# Fitting a minibinder to a Vibrio owensii DUF3316 protein

A phenylalanine sits in a loop rich in aromatic side chains on our target, a DUF3316 domain-containing protein from Vibrio owensii. What should a binder place around such a ring, and against the backbone and arginines nearby? We begin with a minibinder of 71 residues. All structures and binding outcomes here come from computation rather than measurement.

Target sequence: MKNLLLISTVLFSAVSYASPYTWEQRTDRVMGSVTESKQMAYEQGIKMLETYQVKDAEQLSRTFSYMGHSFFVDRKSFTISDARVRVEEHLNKEYQIKYTPVLHIKYKYRYREPGKN

Starting binder: SEEAEKFFAGLIDNIEFGLENLDKWIKKKLEESEEGEITVEEIIRLALEYLVQLVIANIKEVISFLKRQAQ

The predicted pose of the binder on its target:
């Protein structure tokens, strides 16, 4: 255990020195339209997910809502690491049960510090 | 020179990309503000901090370019 952790730390440090880039992972939450049933919500959520899955890395870089290191990102490094469709149940103002699909997307990209090219 | 033209074209492209990201972020945060998750004051503060950092980052990029050209 201790020896594996030390080896892993050294290897990770060496990779960091060889590249000006740092990997960032973020989670985005995308709401769909309110629906009358859980099934309709899941069907809408799947279609929403499909619109992300057909995008290349550069298209993903312009799709996600993020800030911070966003101005020196490697646009071709964007990838989706995990994506899940969830359905949120709620009562509206008329006390009717409604369902909203929610897409949870984990994505990653790399960025560099300004002036480190 | 050709190197300088390419550098500044890339710099402008990155600035535009950063401003597009800010625009998307603001629109999403304004939706969250309508639901009470964040205040408009906080959105403005974070947006201004981002703009300051965008300026600083691009100055650093230009300085780095000039140092490389002097080598």
């Amino acid at each position: 255990m201790k020896n594996l952790l030390l080896i892993s730390t050294v290897l990770f440090s060496a990779v960091s020195y060889a590249s000006p880039y740092t990997w960032e992972q973020r989670t985005d939450r995308v709401m769909g339209s309110v629906t009358e049933s859980k099934q309709m919500a899941y069907e809408q959520g799947i279609k929403m997910l499909e619109t992300y899955q057909v995008k290349d890395a550069e298209q993903l870089s312009r799709t996600f809502s993020y800030m911070g290191h966003s101005f020196f990102v490697d646009r071709k490094s964007f990838t989706i690491s995990d994506a899940r469709v969830r359905v949120e149940e709620h009562l509206n103002k008329e006390y009717q049960i409604k369902y909203t699909p929610v897409l949870h997307i984990k994505y990653k990209y790399r960025y560099r510090e300004p002036g480190k090219n | 020179s050709e190197e300088a033209e390419k550098f500044f074209a890339g710099l402008i492209d990155n600035i535009e990309f950063g401003l597009e990201n800010l625009d998307k972020w603001i629109k999403k945060k304004l939706e969250e503000s309508e639901e009470g998750e964040i205040t408009v004051e906080e959105i403005i503060r974070l947006a201004l901090e981002y703009l300051v950092q965008l300026v600083i980052a691009n100055i650093k990029e230009v300085i780095s370019f000039l140092k490389r050209q002097a080598q």

Along the binder's first helix, Asp13, Glu20 and Lys28 form salt bridges with target Arg75, Arg62 and Asp28, respectively, with Phe17, Asn21, Lys24 and Trp25 meeting the target in between. On the second helix, Tyr50, Leu54 and Ala57 gather around that loop phenylalanine, target Phe71, while binder Glu61 reaches target Arg112. Each candidate is compared with the parent sequence, the best design so far.

## Gly18Leu

Problem: What happens when Gly18, in the binder's first helix, becomes leucine?

Solution: The mutation is expected to enhance affinity. Glycine has no lasting contact with the target, whereas leucine rests against target Phe71. Covering the ring, and perhaps steadying the helix, seems to outweigh the loss of a hydrogen bond between binder Tyr50 and target Ser70. This candidate becomes the parent sequence.

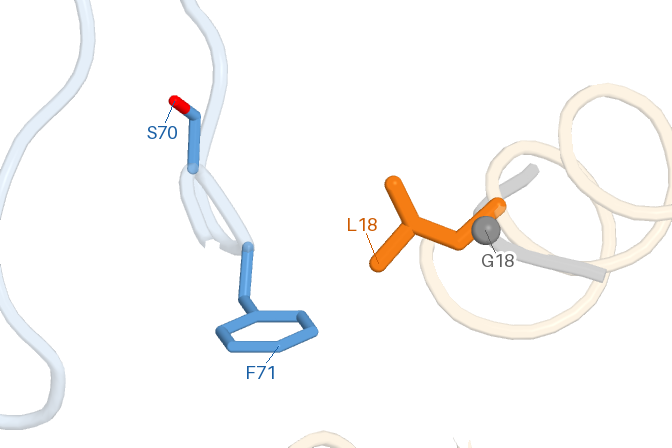
Gly18Leu beside target Ser70 and Phe71, with the old side chain in gray, the new one in orange and target residues in blue. These views use one predicted model apiece and draw its polar contacts as dashes; the text follows the consensus of the predictions, so the two can differ.

## Lys24Tyr

Problem: How does the binder fare with tyrosine in place of Lys24 on the first helix?

Solution: Binding is predicted to be severely impaired, so Lys24 stays. Lysine donates hydrogen bonds to the backbone of target Arg62 and Phe64, a job a rigid ring may be unable to copy. The candidate cannot be placed reliably on the target, leaving tyrosine's contacts unknown.

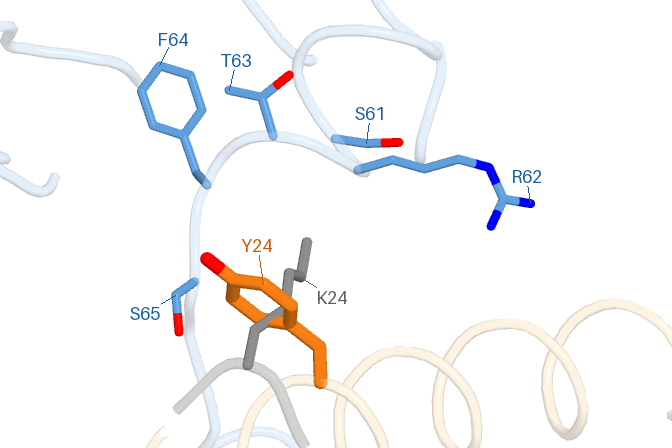
Lys24Tyr with the target stretch from Ser61 to Ser65.

## Asp13Val + Glu20Asp + Leu54Val

Problem: What follows from combining Asp13Val and Glu20Asp on the first helix with Leu54Val on the second?

Solution: Together they are expected to reduce affinity, and none is kept. Val13 and Asp20 only graze target Arg75 and Arg62, where there were salt bridges, and binder Phe17 loses touch with Arg62. Val54 still meets target Phe71, as leucine does. The lost charge pairs are a plausible cause, but the mutations cannot be judged separately.

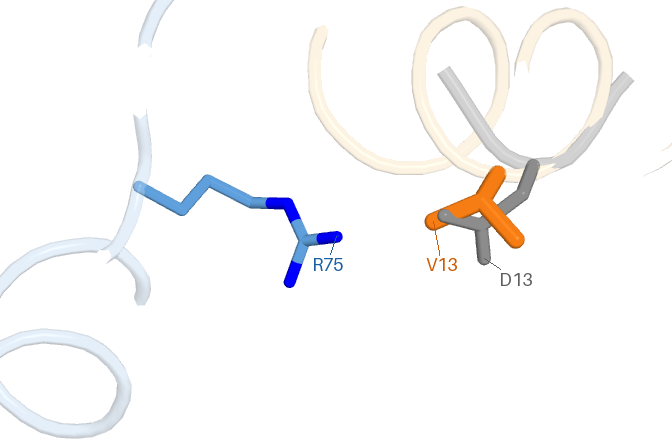
Asp13Val next to target Arg75.

## Leu18Lys

Problem: What if the leucine at binder position 18 becomes a charged lysine?

Solution: Predicted affinity is essentially unchanged, and the parent sequence keeps Leu18. Lysine also lies against target Phe71 and adds a hydrogen bond to the backbone of Ser70. Binder Lys28 gains a bond to the target backbone at Arg29, while Lys24 loses its bond at Phe64. Lysine's hydrocarbon stem probably stands in for leucine, offering the ring a surface that glycine lacks.

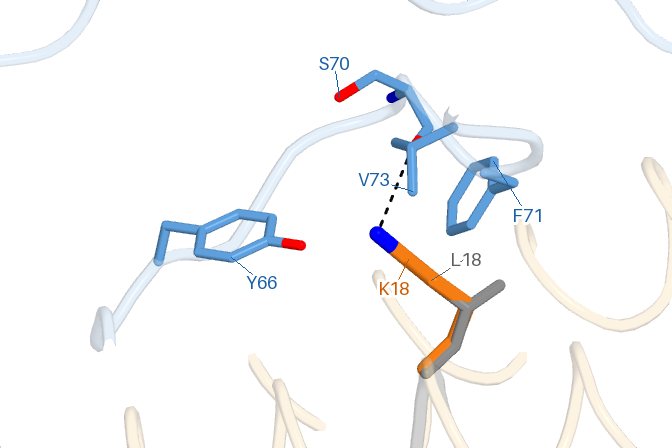
Leu18Lys among target Tyr66, Ser70, Phe71 and Val73.

## Phe17Leu

Problem: Phenylalanine and leucine are both hydrophobic, so what does Phe17Leu do in the first helix?

Solution: It is predicted to impair binding greatly and is set aside. Phenylalanine lies against target Ser61, Arg62 and Arg75; leucine reaches only the arginines. Binder Glu20 also loses its salt bridge to target Arg62, although Lys24 gains a bond to the backbone of target Thr63. A broad, flat ring likely fits among these arginines better than a branched chain.

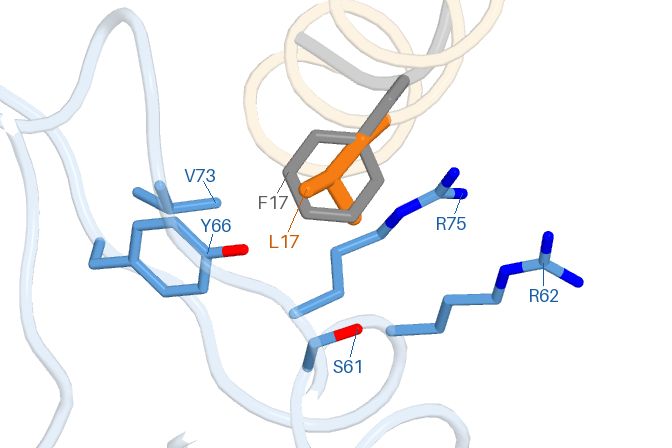
Phe17Leu with target Ser61, Arg62, Tyr66, Val73 and Arg75.

## Glu35Arg

Problem: What comes of reversing a charge late in the first helix with Glu35Arg?

Solution: The reversal is predicted to improve binding, and Arg35 joins the parent sequence. Glutamate has no regular partner on the target. Arginine comes close to target Arg29, a like charge, so its own contacts do not explain the gain. Elsewhere, binder Lys28 acquires a possibly helpful hydrogen bond to the Arg29 backbone, while Ala57 and Ser64 lose their packing against target Pro114 and Gly115.

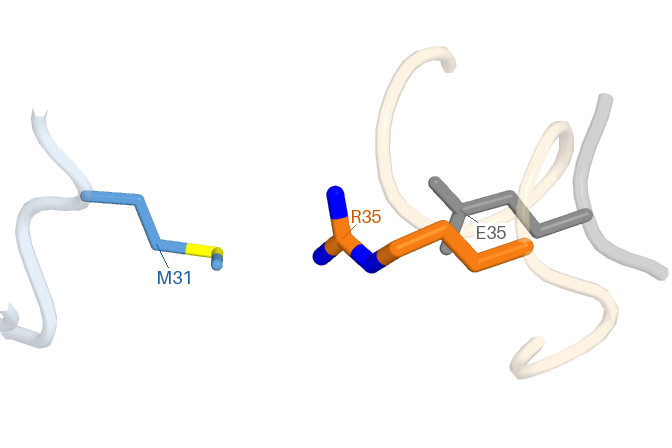
Glu35Arg near target Met31.

## Arg35His

Problem: How does histidine, shorter and mostly neutral, compare with arginine at binder position 35?

Solution: Arg35His is expected to reduce affinity, so arginine remains. Histidine avoids the like charge of target Arg29 but finds no stable contact. Binder Lys28 loses its bond to the Arg29 backbone and Gln53 leaves target His69, although Leu11 and Ser64 gain packing. Arginine's reach or its greater preference for helices may matter more than the repulsion.

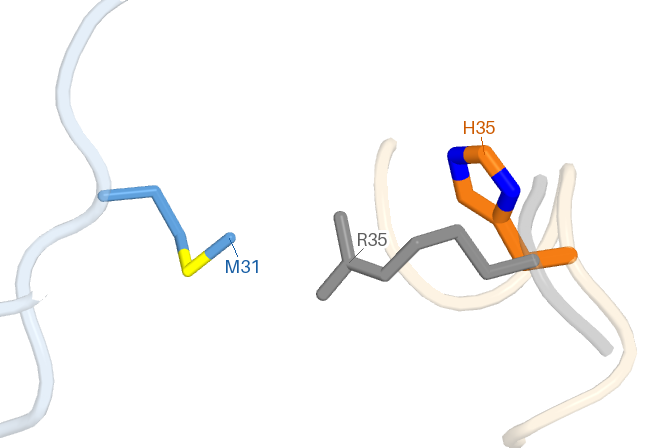
Arg35His near target Met31.

## Asn14Asp + Phe17Met + Gln53Phe

Problem: Suppose the first helix takes Asn14Asp and Phe17Met, and the second takes Gln53Phe. What happens?

Solution: Expected affinity is sharply reduced, and the parent sequence stands. Asp14 still touches target Phe72 but lacks asparagine's hydrogen bond to the Phe71 backbone. Met17 meets target Val73 and Arg75, giving up Ser61 and Arg62. Phe53 retains target Phe71 but not His69, and binder Asp13 loses its salt bridge. With so much changing, no single mutation can be blamed.

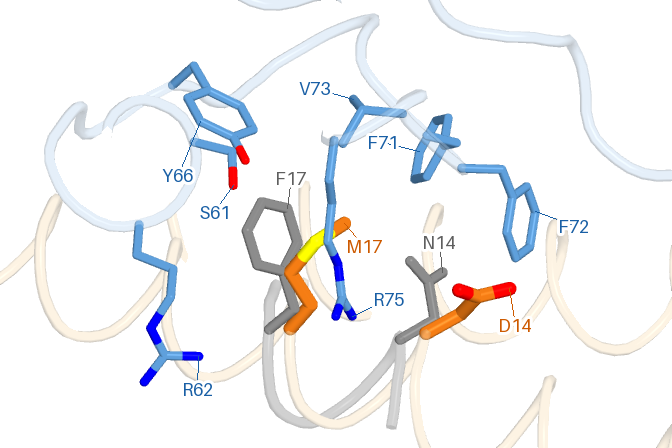
Phe17Met and Asn14Asp with target residues including Ser61, Arg62, Phe71, Phe72 and Arg75.

## Asp13Asn + Asn14Val + Glu61Arg

Problem: Where do Asp13Asn and Asn14Val on the first helix, with Glu61Arg on the second, leave the binder?

Solution: The combination is predicted to impair binding severely and is dropped. No trustworthy bound arrangement emerges. In the parent sequence, Asp13 and Glu61 pair with target Arg75 and Arg112, and Asn14 bonds to the backbone of target Phe71. Removing acids that face arginines, along with a hydrogen-bonding amide, plausibly costs a great deal, though each mutation's share is unknown.

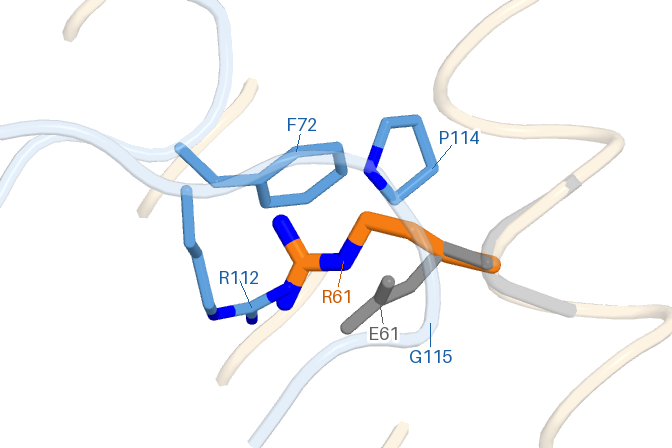
Glu61Arg overlaid on the parent sequence's pose, with target Phe72, Arg112, Pro114 and Gly115.

## Asn58Met

Problem: What does a longer, nonpolar methionine do in place of Asn58 on the second helix?

Solution: Asn58Met is expected to reduce affinity and is not retained. Asparagine only brushes target Phe72. Methionine settles against target Phe71, as do binder Leu11, Asn14 and Ile15, but Tyr50 and Gln53 lose that ring, and Gln53 also loses target His69. The new packing apparently displaces a more favorable arrangement.

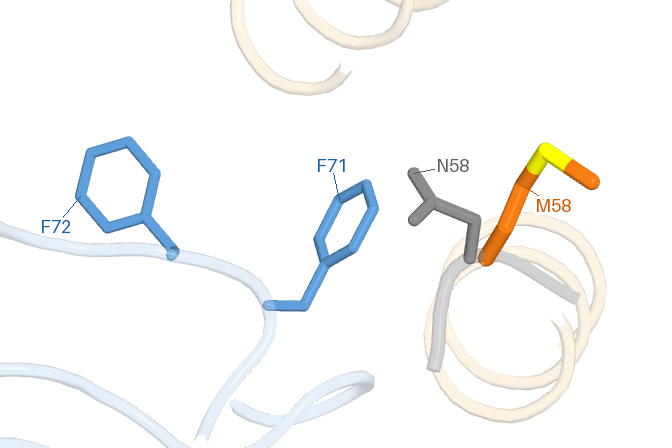
Asn58Met beside target Phe71 and Phe72.

## Phe17Leu with Arg35 present

Problem: How does Phe17Leu behave now that the parent sequence carries Arg35?

Solution: Again it is predicted to impair binding greatly, and Phe17 stays. Leucine holds target Arg62 and Arg75 but misses Ser61. Binder Asn21 gains hydrogen bonds, while Trp25 and Gln53 part from target Tyr66 and His69. The same outcome in both backgrounds strengthens the inference that this site prefers the aromatic ring.

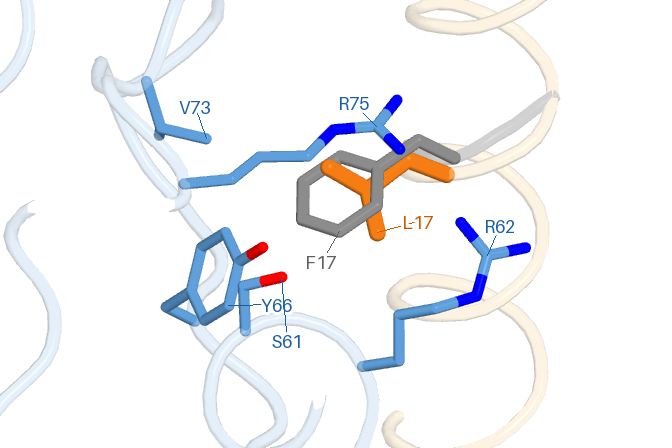
Phe17Leu amid target Ser61, Arg62, Tyr66, Val73 and Arg75.

## Lys28His

Problem: What is the effect of exchanging Lys28, on the first helix, for histidine?

Solution: The exchange is predicted to impair binding, so lysine is kept. Lysine forms a salt bridge with target Asp28 and a hydrogen bond to the Arg29 backbone. Histidine instead leans on target Ser65, presumably lacking the length and steady positive charge needed to engage that strand.

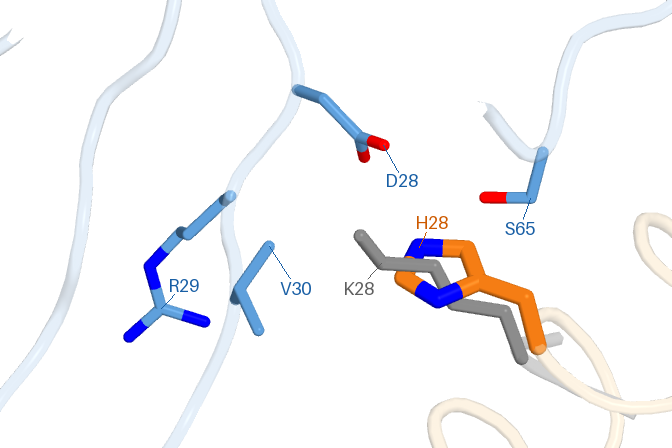
Lys28His with target Asp28, Arg29, Val30 and Ser65.

## Glu61Ala

Problem: What if Glu61, on the second helix, is trimmed to alanine?

Solution: A large reduction in affinity is expected, and Glu61 remains. Glutamate lies against target Phe72, pairs with Arg112 and hydrogen-bonds to the Gly115 backbone. Alanine merely touches target Pro114, and binder Tyr50 and Gln53 also come away from target Phe71. This lone mutation suggests that glutamate's length and charge help anchor the second helix.

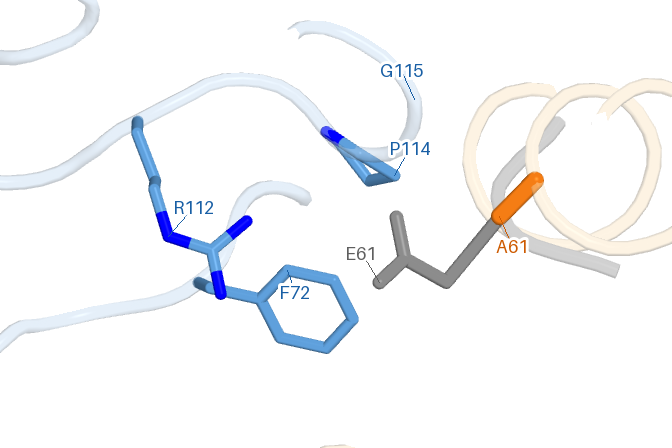
Glu61Ala among target Phe72, Arg112, Pro114 and Gly115.

## Tyr50Met

Problem: How does flexible methionine compare with Tyr50 on the second helix?

Solution: Tyr50Met is expected to reduce affinity and is left behind. Tyrosine spans target Met67 and Phe71, whereas methionine contacts only Met67. Binder Ala57 and Ser64 regain target Pro114 and Gly115, but Gln53 loses target His69. The wider ring seems better suited to bridging this loop.

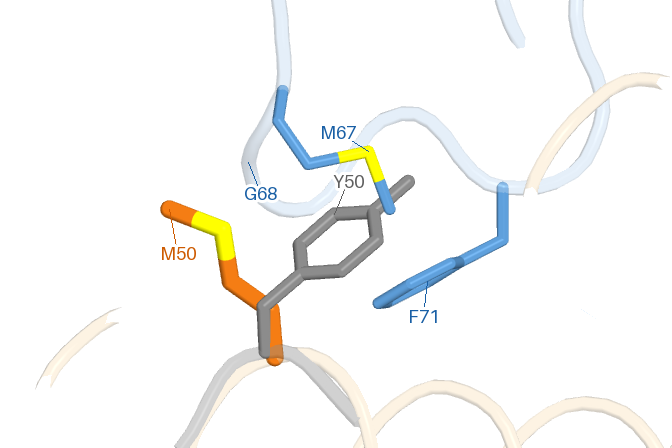
Tyr50Met beside target Met67, Gly68 and Phe71.

## Glu31Lys + Ser33Ala + Ser64Ala

Problem: What results from Glu31Lys and Ser33Ala on the first helix, together with Ser64Ala on the second?

Solution: This candidate is predicted to improve binding and becomes the parent sequence. Ala64 sits against target Gly115, which serine only skims. Binder positions 31 and 33 have no persistent target contact before or after. Alanine favors helices more than serine does, and Glu31Lys shifts the surface charge, so indirect effects may contribute. The credit belongs to the set.

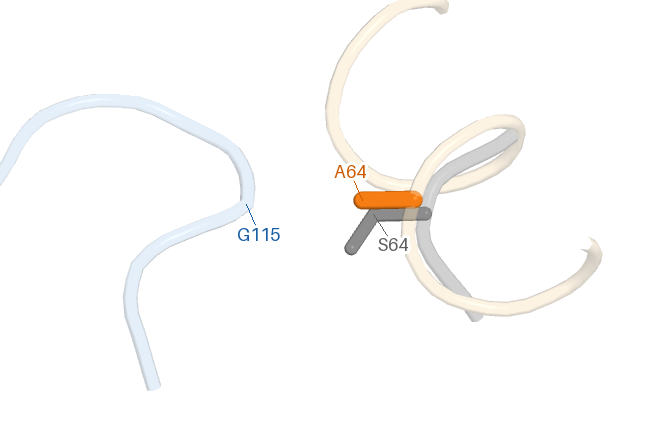
Ser64Ala next to target Gly115.

## Asn14Leu

Problem: Leucine is close to asparagine in size, so what does Asn14Leu do on the first helix?

Solution: It is expected to reduce affinity drastically, and Asn14 is retained. Asparagine hydrogen-bonds to the backbone of target Phe71, which a leucine side chain cannot do. That may be the reason, but the candidate's position on the target is too uncertain to show new contacts.

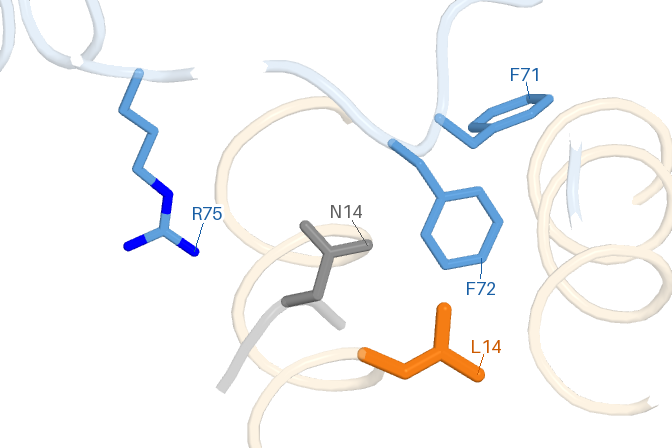
Asn14Leu overlaid on the parent sequence's pose, with target Phe71, Phe72 and Arg75.

## Asn21Leu

Problem: And what of the same exchange two turns along the helix, Asn21Leu?

Solution: This too is predicted to impair binding severely and is discarded. Both side chains touch target Tyr66, but only asparagine bonds to its backbone. Binder Lys24 also loses its hold on target Phe64 and Ser65, and Trp25 slips off target Tyr66. The amide may help align the loop with neighboring binder residues.

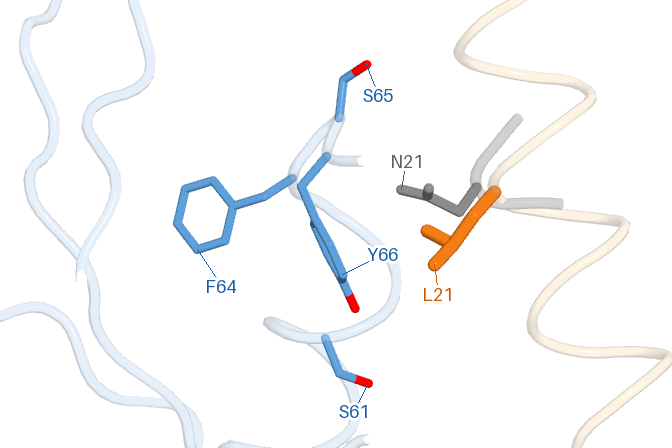
Asn21Leu with target Ser61, Phe64, Ser65 and Tyr66.

## Ala57Pro

Problem: What happens when proline replaces Ala57 in the second helix?

Solution: Affinity is expected to be greatly reduced, so alanine stays. Proline keeps alanine's contact with target Phe71 and adds Pro114, while binder Gln53 loses target His69 and Phe71. Proline lacks the backbone amide hydrogen that a helix relies on, so distortion probably outweighs the added packing.

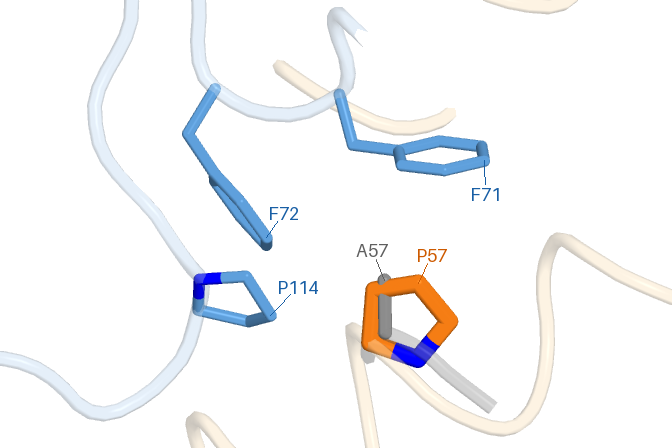
Ala57Pro beside target Phe71, Phe72 and Pro114.

## What this target wants from a binder

The best design overall carries Gly18Leu + Glu31Lys + Ser33Ala + Glu35Arg + Ser64Ala. It is predicted to bind far better than the starting design, and its interface is modelled with confidence.

Final binder: SEEAEKFFAGLIDNIEFLLENLDKWIKKKLKEAERGEITVEEIIRLALEYLVQLVIANIKEVIAFLKRQAQ

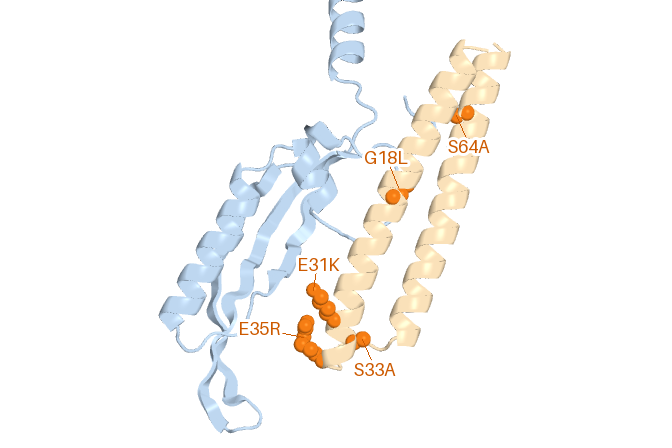
The final complex, with the target in pale blue, the binder in pale orange and side chains that differ from the start as orange spheres.

Around target Phe71, the predictions favor a side chain with some hydrocarbon length at binder position 18, where leucine and lysine do about equally well, alongside aromatic Tyr50 and small Ala57. Gln53 and Leu54 complete that patch, though neither is varied alone. Against target Ser61, Arg62 and Arg75, they favor the ring of binder Phe17.

They also favor polar side chains that bond to the target's backbone, namely binder Asn14, Asn21 and Lys24, and complementary charges: binder Glu61 for target Arg112, and binder Lys28 for target Asp28. Support for the binder's acids Asp13 and Glu20 comes only from combined mutations, as does support for Lys31, Ala33 and Ala64. Binder Arg35, which touches target Met31 in the final model, is preferred over glutamate or histidine for reasons that remain uncertain.

The predictions argue against trading backbone-binding groups for hydrophobic ones, shortening Glu61, adding methionine at position 58 beside the existing Phe71 patch, or placing proline within the second helix.